A phenylalanine on a β-strand, with a tryptophan nearby and a helix alongside, marked the site addressed here. The target was a HicB family antitoxin of a type II toxin-antitoxin system from Hyphomicrobiales, possibly a single domain of it, and the binder was an antibody Fv. All structures and changes in binding came from computation, not experiment.

Target sequence: MRHFLAILEDAGPNHAVGVWFPDVPGCFSAGDTFDEALVNAREALASHLALLRSEGAALPSPRTIEELKRDSEVAGELKDYIVAAVDYDEAAISEAAE

Starting Fv: VH: QVQLQESGPGLVKPSETLSLTCTVSGGVLIHILLYWGWIRQPPGKGLEWIGSIGEGGSTNYNPSLKSRVTISVDTSKNQFSLKMNSMTAADTAVYYCARELRLIVDKKRNIIAAWLDYWGQGTLVTVSS VL: QSALTQPPSVSGAPGQRVAISCTGSSANIGGGHFVHWYQQLPRTAPKLLIYGNRFRSSGVPDRFSGSQSGTSASLVITGLQPEDEADYFCQSYDDSDDRLVFGTGTKVTVL

Folding the sequences together gives this model.
Amino acid sequence: MRHFLAILEDAGPNHAVGVWFPDVPGCFSAGDTFDEALVNAREALASHLALLRSEGAALPSPRTIEELKRDSEVAGELKDYIVAAVDYDEAAISEAAE
Amino acid sequence: QVQLQESGPGLVKPSETLSLTCTVSGGVLIHILLYWGWIRQPPGKGLEWIGSIGEGGSTNYNPSLKSRVTISVDTSKNQFSLKMNSMTAADTAVYYCARELRLIVDKKRNIIAAWLDYWGQGTLVTVSS
Amino acid sequence: QSALTQPPSVSGAPGQRVAISCTGSSANIGGGHFVHWYQQLPRTAPKLLIYGNRFRSSGVPDRFSGSQSGTSASLVITGLQPEDEADYFCQSYDDSDDRLVFGTGTKVTVL
Repeated sequence: MRHFLAILEDAGPNHAVGVWFPDVPGCFSAGDTFDEALVNAREALASHLALLRSEGAALPSPRTIEELKRDSEVAGELKDYIVAAVDYDEAAISEAAE
Repeated sequence: QVQLQESGPGLVKPSETLSLTCTVSGGVLIHILLYWGWIRQPPGKGLEWIGSIGEGGSTNYNPSLKSRVTISVDTSKNQFSLKMNSMTAADTAVYYCARELRLIVDKKRNIIAAWLDYWGQGTLVTVSS
Repeated sequence: QSALTQPPSVSGAPGQRVAISCTGSSANIGGGHFVHWYQQLPRTAPKLLIYGNRFRSSGVPDRFSGSQSGTSASLVITGLQPEDEADYFCQSYDDSDDRLVFGTGTKVTVL
């Protein structure tokens, strides 16, 4: 099982929890709660990677938390928001690329 | 690089049926995330979504146009098509095809986002006698 | 049936900041549906600029930014440049009648 790091924004009780992936541009998700947002993010990640593979694109390589901290575009988000690891199933991505 | 190209007649007579086809290259037509949409823009005016079609042939139409619109897919040609009946002068517009992505909440299949990441160049359709 | 409301036009000199508002209702933006922005250069097709309220599409400079609050959204262009002169459309999903809904459009003029 491999994973990408995701960033979660809890913008308060009247807003959805947003989730995005620094290493997977174009992939985002949301939910009414933190747990729901993570469940939705897992599906969004799997579907997005499968789409990239089906288009013949190279899959992005996940970076570690230390590598992301060195990226000035991401470092502020890591400080301000919650970080989670989101797993994906490589076999499911290969199968979906048909 | 996904590319979309509209094709069809540029002139349609009043009361006749418009038939447009969008050819998709550089990508797949069938995927759980992918929908295929038609949008129109009357000259000098804004954008109006006509409808979309997704995996399994499910369609979604603008309620104001639904009675005269049909969208279909031909997977063997990597194409999707628009038919619009009973054309009038008010239907004169540039017609675009586009790839639509959706974010759907798993349990209820509620759409929380839908957006258009690739567009065709557009084709002007004039309705005139 | 309801379009999202945008100002018809905004203008600014090169280097300035302009903001474009997009106002919806509880059936779309206020219901938690995301806002997307398209740039339409003269005589061209619309191009995705911002998706998911705030994420830039590939190749879009960081002087473009988006945000959402309540029933409204905003597109901000900082460091305005002559090539930014275009029409800008917001778009969301309306769950009252299951449609994609576009804004009325805003022409940005660079003075």

Numbering ran sequentially along each chain, and binder residues are marked HC (heavy chain) or LC (light chain). At the start, the target's F28 was surrounded by HC L103 and W115 and LC F34, Y51 and F55. CDR-H1 lay against the target helix bearing S47, L51 and S54, and HC R99 formed a salt bridge with target E55. Each variant was built from, and compared with, the best design so far, termed the parent.

The first variant combined HC A113L, LC G52H and LC F55L. The alanine and glycine had grazed target F28, while the phenylalanine had packed against target W20 and F28. Predicted binding was reduced. No reliable pose emerged, although added bulk beside F28 or the loss of an aromatic partner could have been responsible.

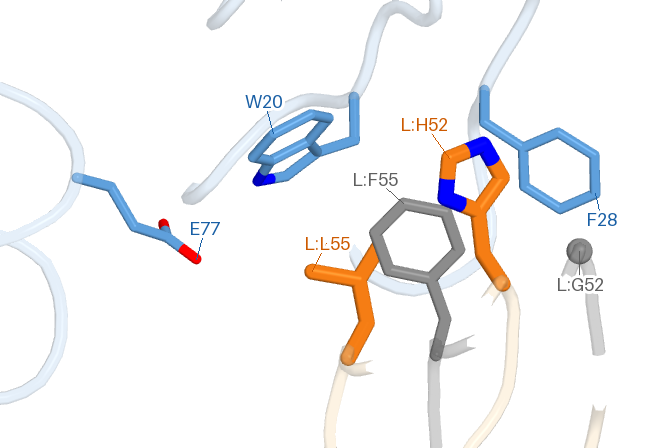
LC F55L and G52H are shown near target W20, F28 and E77, with old side chains in gray, new ones in orange and target residues in blue. Dashes in these pictures mark polar contacts in a single prediction; a bond that most other predictions lack is treated as absent in the text.

LC F34K and R54K placed lysines in CDR-L1, where the phenylalanine had contacted target F28 and A30, and in CDR-L2, where the arginine had rested on target W20. The modelled interface deteriorated, and the complex could not be placed with confidence. Lysine lacks the flat face of either original side chain and may have suited these aromatic neighbors less well.

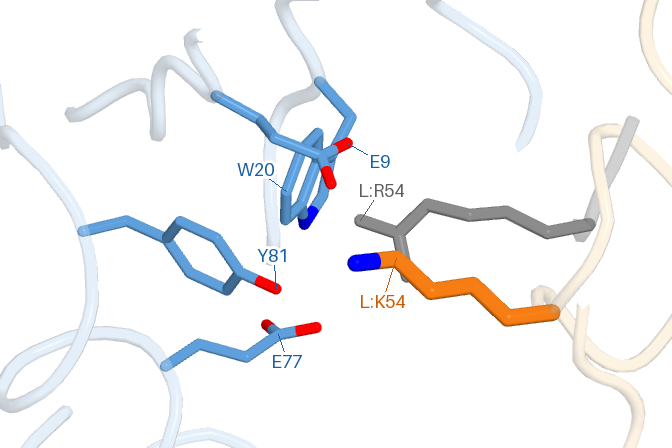
LC R54K is shown with target E9, W20, E77 and Y81.

HC L33T and R99H altered the side facing the helix, where the leucine had touched target S47 and the arginine had paired with target E55. This variant showed reduced predicted binding and an uncertain pose. Histidine, being shorter and mostly neutral, would probably not have sustained the salt bridge.

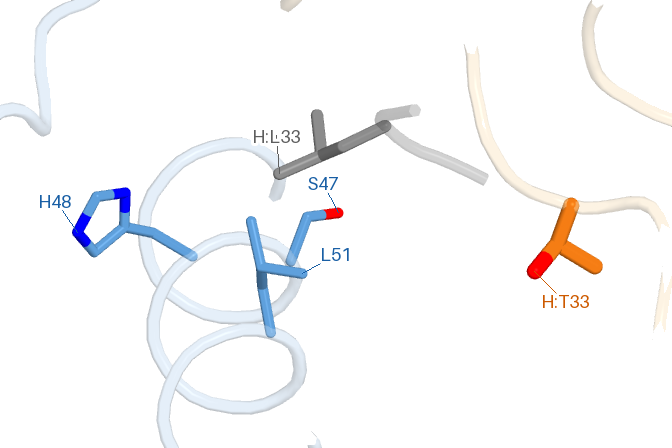
HC L33T, overlaid on the parent's pose, is shown with target S47, H48 and L51.

HC L34G was paired with LC F55M, replacing residues that had packed on target L51 and on target W20 and F28, respectively. The modelled interface deteriorated. New contacts could not be assigned, but removing a side chain from one hydrophobic patch and a ring from the other plausibly weakened the packing.

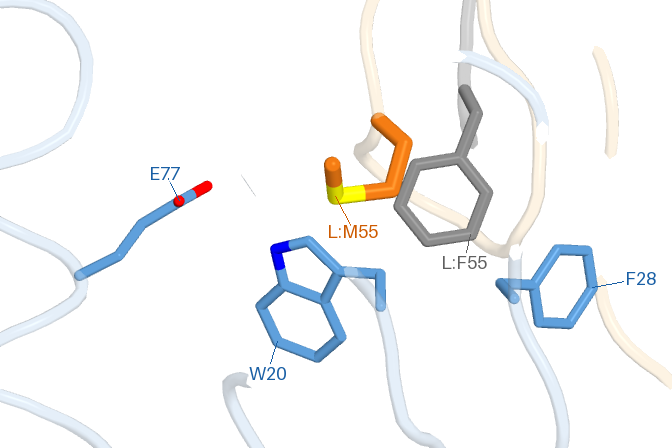
LC F55M is shown beside target W20, F28 and E77.

The next variant carried HC H31Y, LC F34V and LC F55Y. The histidine had lain against target S47 and L51, and both phenylalanines had met target F28. Predicted binding was reduced, with no dependable pose. The ring at LC 55 was retained, so the cost may have come from its new hydroxyl or from either other substitution.

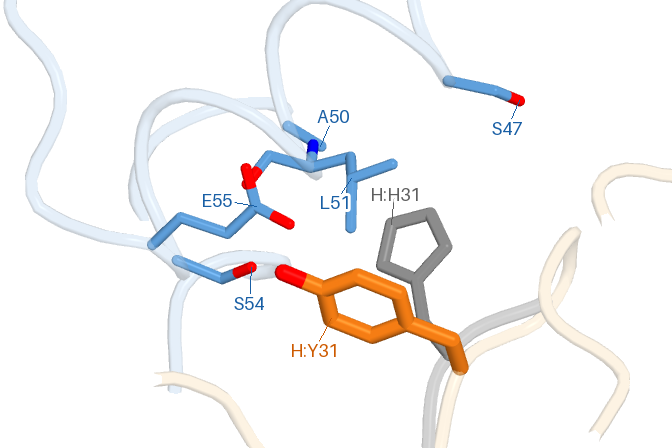
HC H31Y, superposed on the parent's pose, is shown with target S47, A50, L51, S54 and E55.

HC E55H changed a CDR-H2 residue with no steady target contact, and HC L103R a CDR-H3 residue packed on target F28 and S29. The modelled interface improved, and this variant became the parent. The arginine hydrogen-bonded to the backbone of target G26 and F28 and packed on A44. HC A113 settled against target F28, whereas HC V2 left target E55. Satisfying backbone groups offered a likely explanation, although the new histidine, still out of contact, also removed a negative charge near an acidic target.

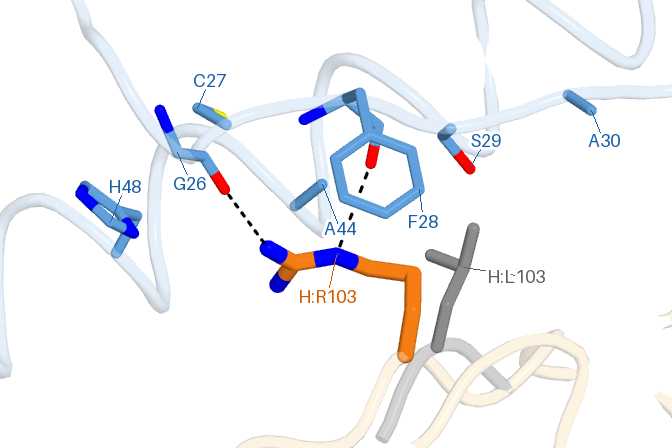
HC L103R is shown among target G26, C27, F28, S29, A30, A44 and H48.

HC G27L, HC R103K and LC Y51F were then introduced together. The glycine had skimmed target E55, while the arginine and the framework tyrosine had each hydrogen-bonded to the backbone of target G26. Predicted binding was greatly reduced, and no pose was trustworthy. Phenylalanine lacks the hydroxyl and lysine donates from a single nitrogen, so the backbone anchoring may have been undermined.

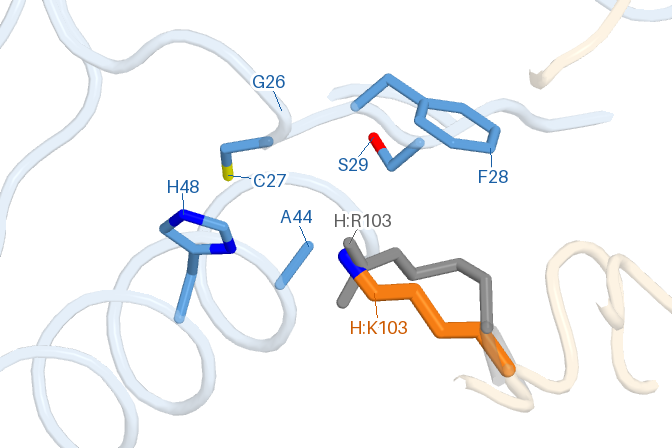
HC R103K is shown with target G26, C27, F28, S29, A44 and H48.

HC I112L changed a residue in marginal contact with target S29 and A30, and LC F55E changed the ring lying on target W20 and F28. The modelled interface deteriorated, leaving the pose unresolved. A carboxylate against aromatic residues seemed a likelier cause than the conservative leucine.

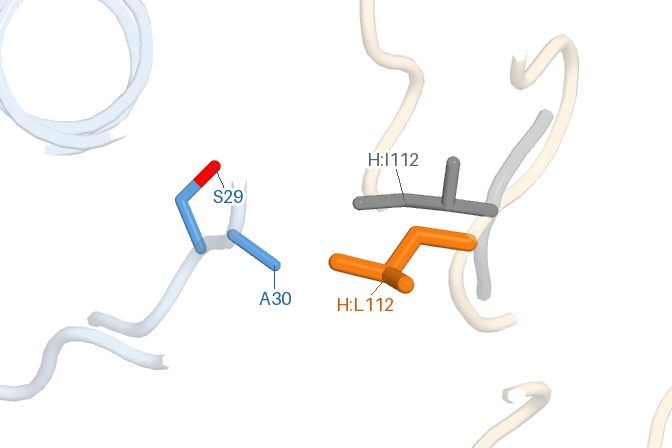
HC I112L is shown next to target S29 and A30.

HC R103L restored the original leucine in place of the backbone-bonding arginine. It came with HC I112V, at the fringe of target S29 and A30, and LC G31A, which had no stable contact. Predicted binding was reduced. No convincing pose was obtained, but leucine's inability to form side-chain hydrogen bonds was consistent with a role for polarity at HC 103.

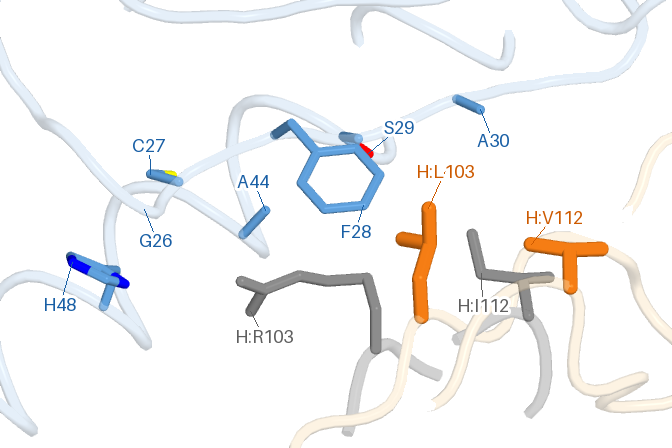
HC R103L and I112V are shown with target G26, C27, F28, S29, A30, A44 and H48.

HC V28T, HC A113H and LC F55G replaced residues packed on target S54, on F28, and on W20 and F28, respectively. The modelled interface deteriorated and gave no reliable contacts. Every substitution made a nonpolar contact more polar or removed it, and any could have contributed.

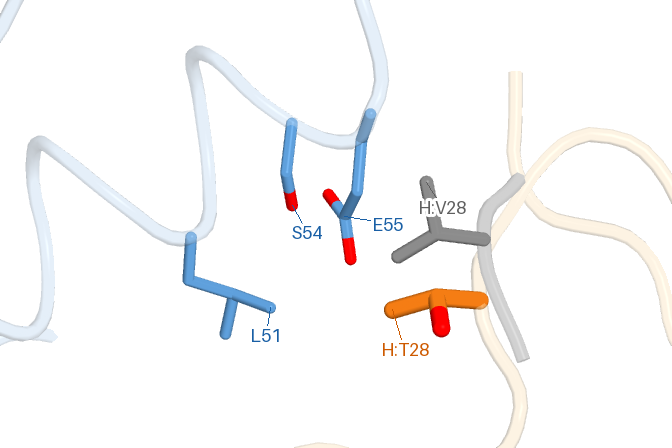
HC V28T is shown near target L51, S54 and E55.

HC A113G removed a methyl group from target F28, while LC R54I replaced an arginine that, in this parent, packed on target W20 and formed a salt bridge with E9. Predicted binding was sharply reduced. The pose was uncertain, but neither the methyl contact nor the charge pair could have survived.

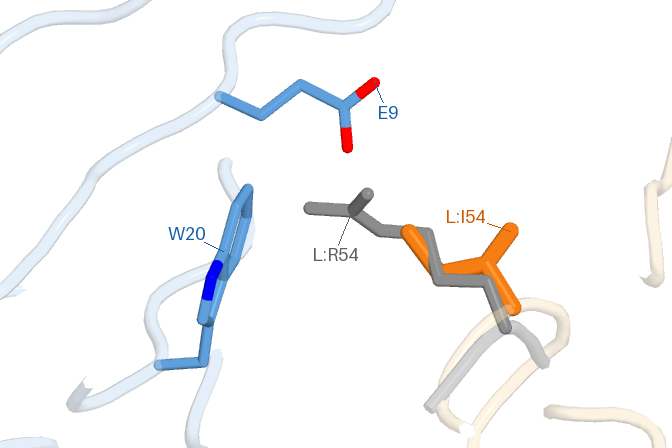
LC R54I is shown with target E9 and W20.

HC R102F, R103Q and A113I all fell within CDR-H3. The first arginine had made no steady contact, the second had bonded to the backbone of target G26 and F28, and the alanine had touched F28. The modelled interface improved greatly, giving a new parent. Glutamine kept the backbone bonds, isoleucine packed on F28, and the phenylalanine remained out of contact. HC V105 gained packing on target S29 and a backbone-to-backbone hydrogen bond with A30, and HC V2 returned to target E55, while LC F34 lost its contacts. The loop probably fitted the strand better, though no single substitution could be credited.

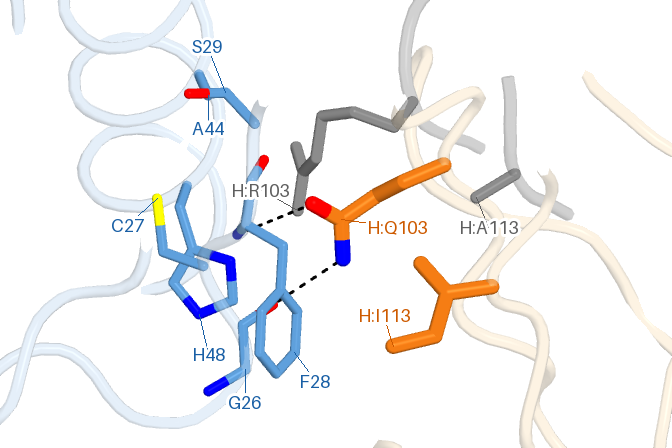
HC R103Q and A113I are shown with target G26, C27, F28, S29, A44 and H48.

HC G26L and L34R changed CDR-H1 residues that had brushed target E55 and packed on target L51, respectively. Predicted binding was markedly reduced. The arginine still met L51 and added a salt bridge with E55, but HC V2 lost that glutamate and HC Q103 lost its bond to target G26. Charge beside L51, or strain from replacing glycine, may have outweighed the new ion pair.

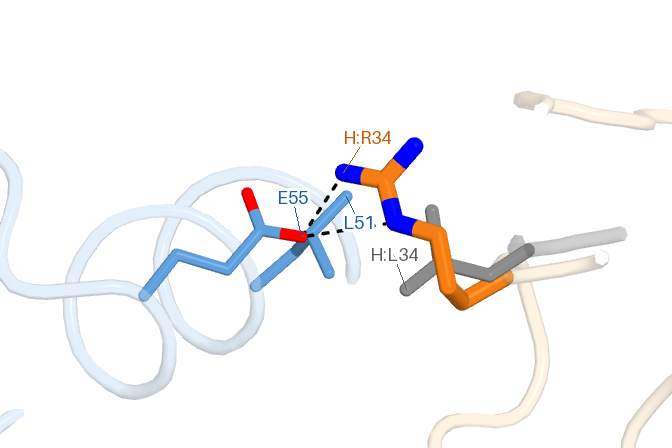
HC L34R is shown with target L51 and E55.

HC L33K, L34I and L101V replaced leucines along the helix. The first had packed on target S47, H48 and L51, the second on L51, and the third had only grazed L51. The modelled interface deteriorated severely. Lysine exchanged the packing for a hydrogen bond to the backbone of target A44, isoleucine kept L51, and valine fell out of contact. Lost hydrophobic coverage was the probable cause.

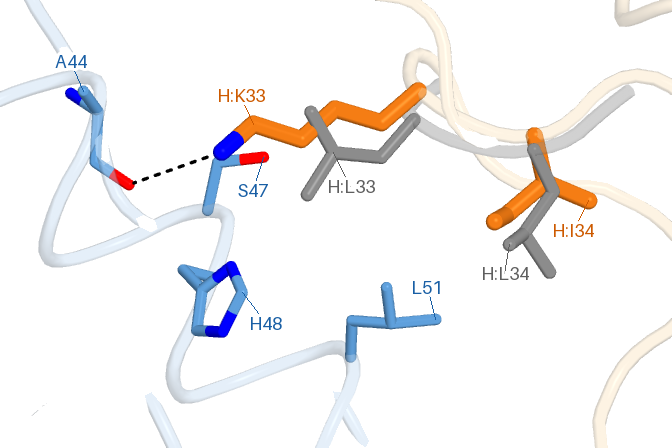
HC L33K and L34I are shown against target A44, S47, H48 and L51.

HC L33M changed the same helix-facing leucine, and HC K108Q replaced a lysine salt-bridged to target D32. Predicted binding was reduced. The pose shifted, with methionine keeping target S47 and H48 but not L51, and glutamine making no lasting contact. CDR-H3 gained hydrogen bonds to target S29 and N40 but lost those to G26 and A30, which apparently was a poor exchange.

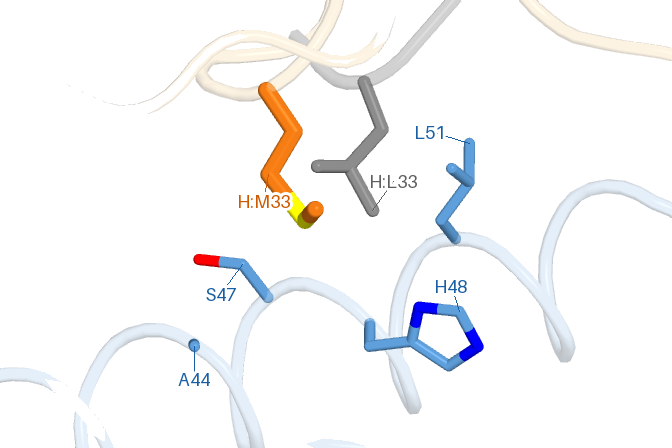
HC L33M is shown with target A44, S47, H48 and L51.

HC H31Y was tried with HC I32L, where the histidine had packed on target S47 and L51 and the isoleucine had lightly touched S47. The modelled interface deteriorated substantially. Tyrosine hydrogen-bonded to the backbone of S47 and L51 and packed on A50 and L51, while HC L33 lost target H48. These contacts did not readily explain so large a decline.

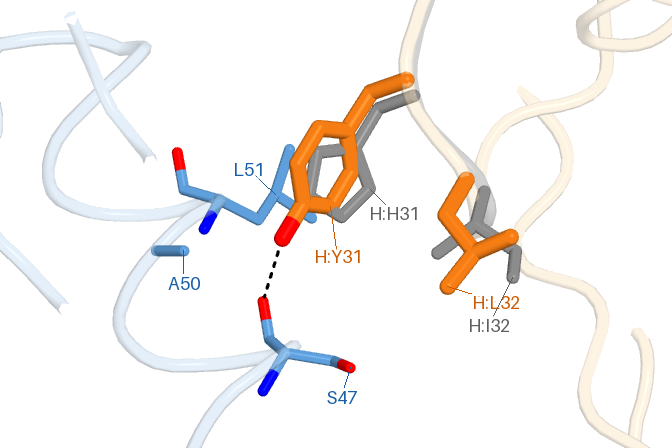
HC H31Y and I32L are shown with target S47, A50 and L51.

HC D106N replaced an aspartate close to the like-charged target D32, and HC N110P a residue without steady contact. Predicted binding was improved, and the variant was carried forward. The new asparagine hydrogen-bonded to D32 and packed on target A30 and G31, and LC F34 regained target F28. HC V105 traded its bond to A30 for packing, while HC K108 lost its salt bridge and HC R109 left target A16. Relief of repulsion was the likely reason, although proline may also have stiffened the loop.

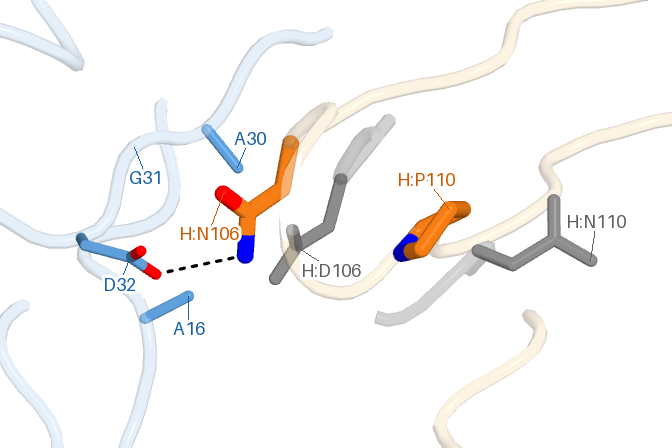
HC D106N and N110P are shown with target A16, A30, G31 and D32.

HC L101R, HC V105A and LC F55D followed. The leucine had bordered target G26, H48 and L51, the valine had covered F28, S29 and A30, and the phenylalanine had packed on W20 and F28. The modelled interface deteriorated strongly. Arginine hydrogen-bonded to H48 and the G26 backbone, but alanine lost F28, aspartate lost W20, and LC R54 lost its salt bridge with target E77. The new polar bonds presumably could not offset the poorer packing.

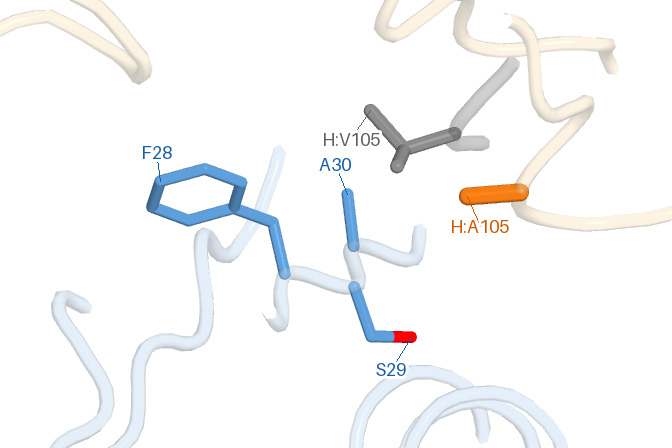
HC V105A is shown over target F28, S29 and A30.

The best design overall was the variant that introduced HC D106N and N110P. It also carried HC E55H, R102F, L103Q and A113I relative to the start, with the LC unchanged. Its modelled interface was confident, and its predicted binding was greatly improved over the starting Fv.

Final Fv: VH: QVQLQESGPGLVKPSETLSLTCTVSGGVLIHILLYWGWIRQPPGKGLEWIGSIGHGGSTNYNPSLKSRVTISVDTSKNQFSLKMNSMTAADTAVYYCARELFQIVNKKRPIIIAWLDYWGQGTLVTVSS VL: QSALTQPPSVSGAPGQRVAISCTGSSANIGGGHFVHWYQQLPRTAPKLLIYGNRFRSSGVPDRFSGSQSGTSASLVITGLQPEDEADYFCQSYDDSDDRLVFGTGTKVTVL

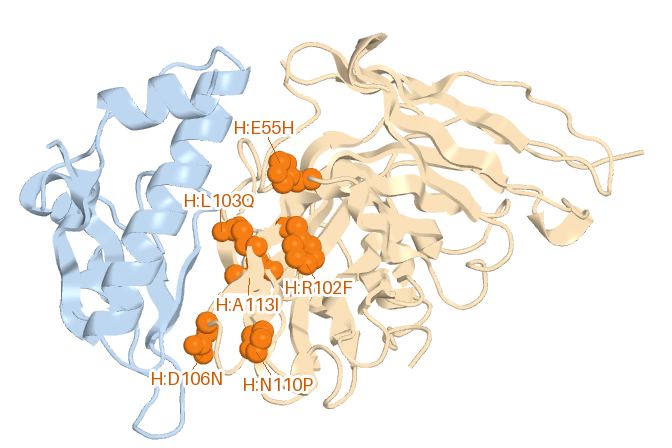
The final complex is shown with the target in pale blue, the binder in pale orange and side chains that differ from the start as orange spheres.

Taken together, the predictions favored a hydrophobic enclosure for target F28, built from HC V105, I113 and W115 and LC F34, Y51 and F55, the last also covering W20. They favored hydrogen-bonding side chains toward the backbone of target G26 and F28, supplied by HC Q103 and LC Y51, and a neutral amide at HC 106 beside target D32. The target helix was best served by histidine at HC 31 and leucines at HC 33 and 34. Arginines at HC 99, LC 54 and LC 56 paired with target E55, with E9 and E77, and with E73, respectively.

The predictions disfavored variants that replaced LC F55 or R54, put charge on the helix-facing leucines, or traded packing for extra polar bonds. Because substitutions were always made in groups, these preferences for individual positions remained inferences.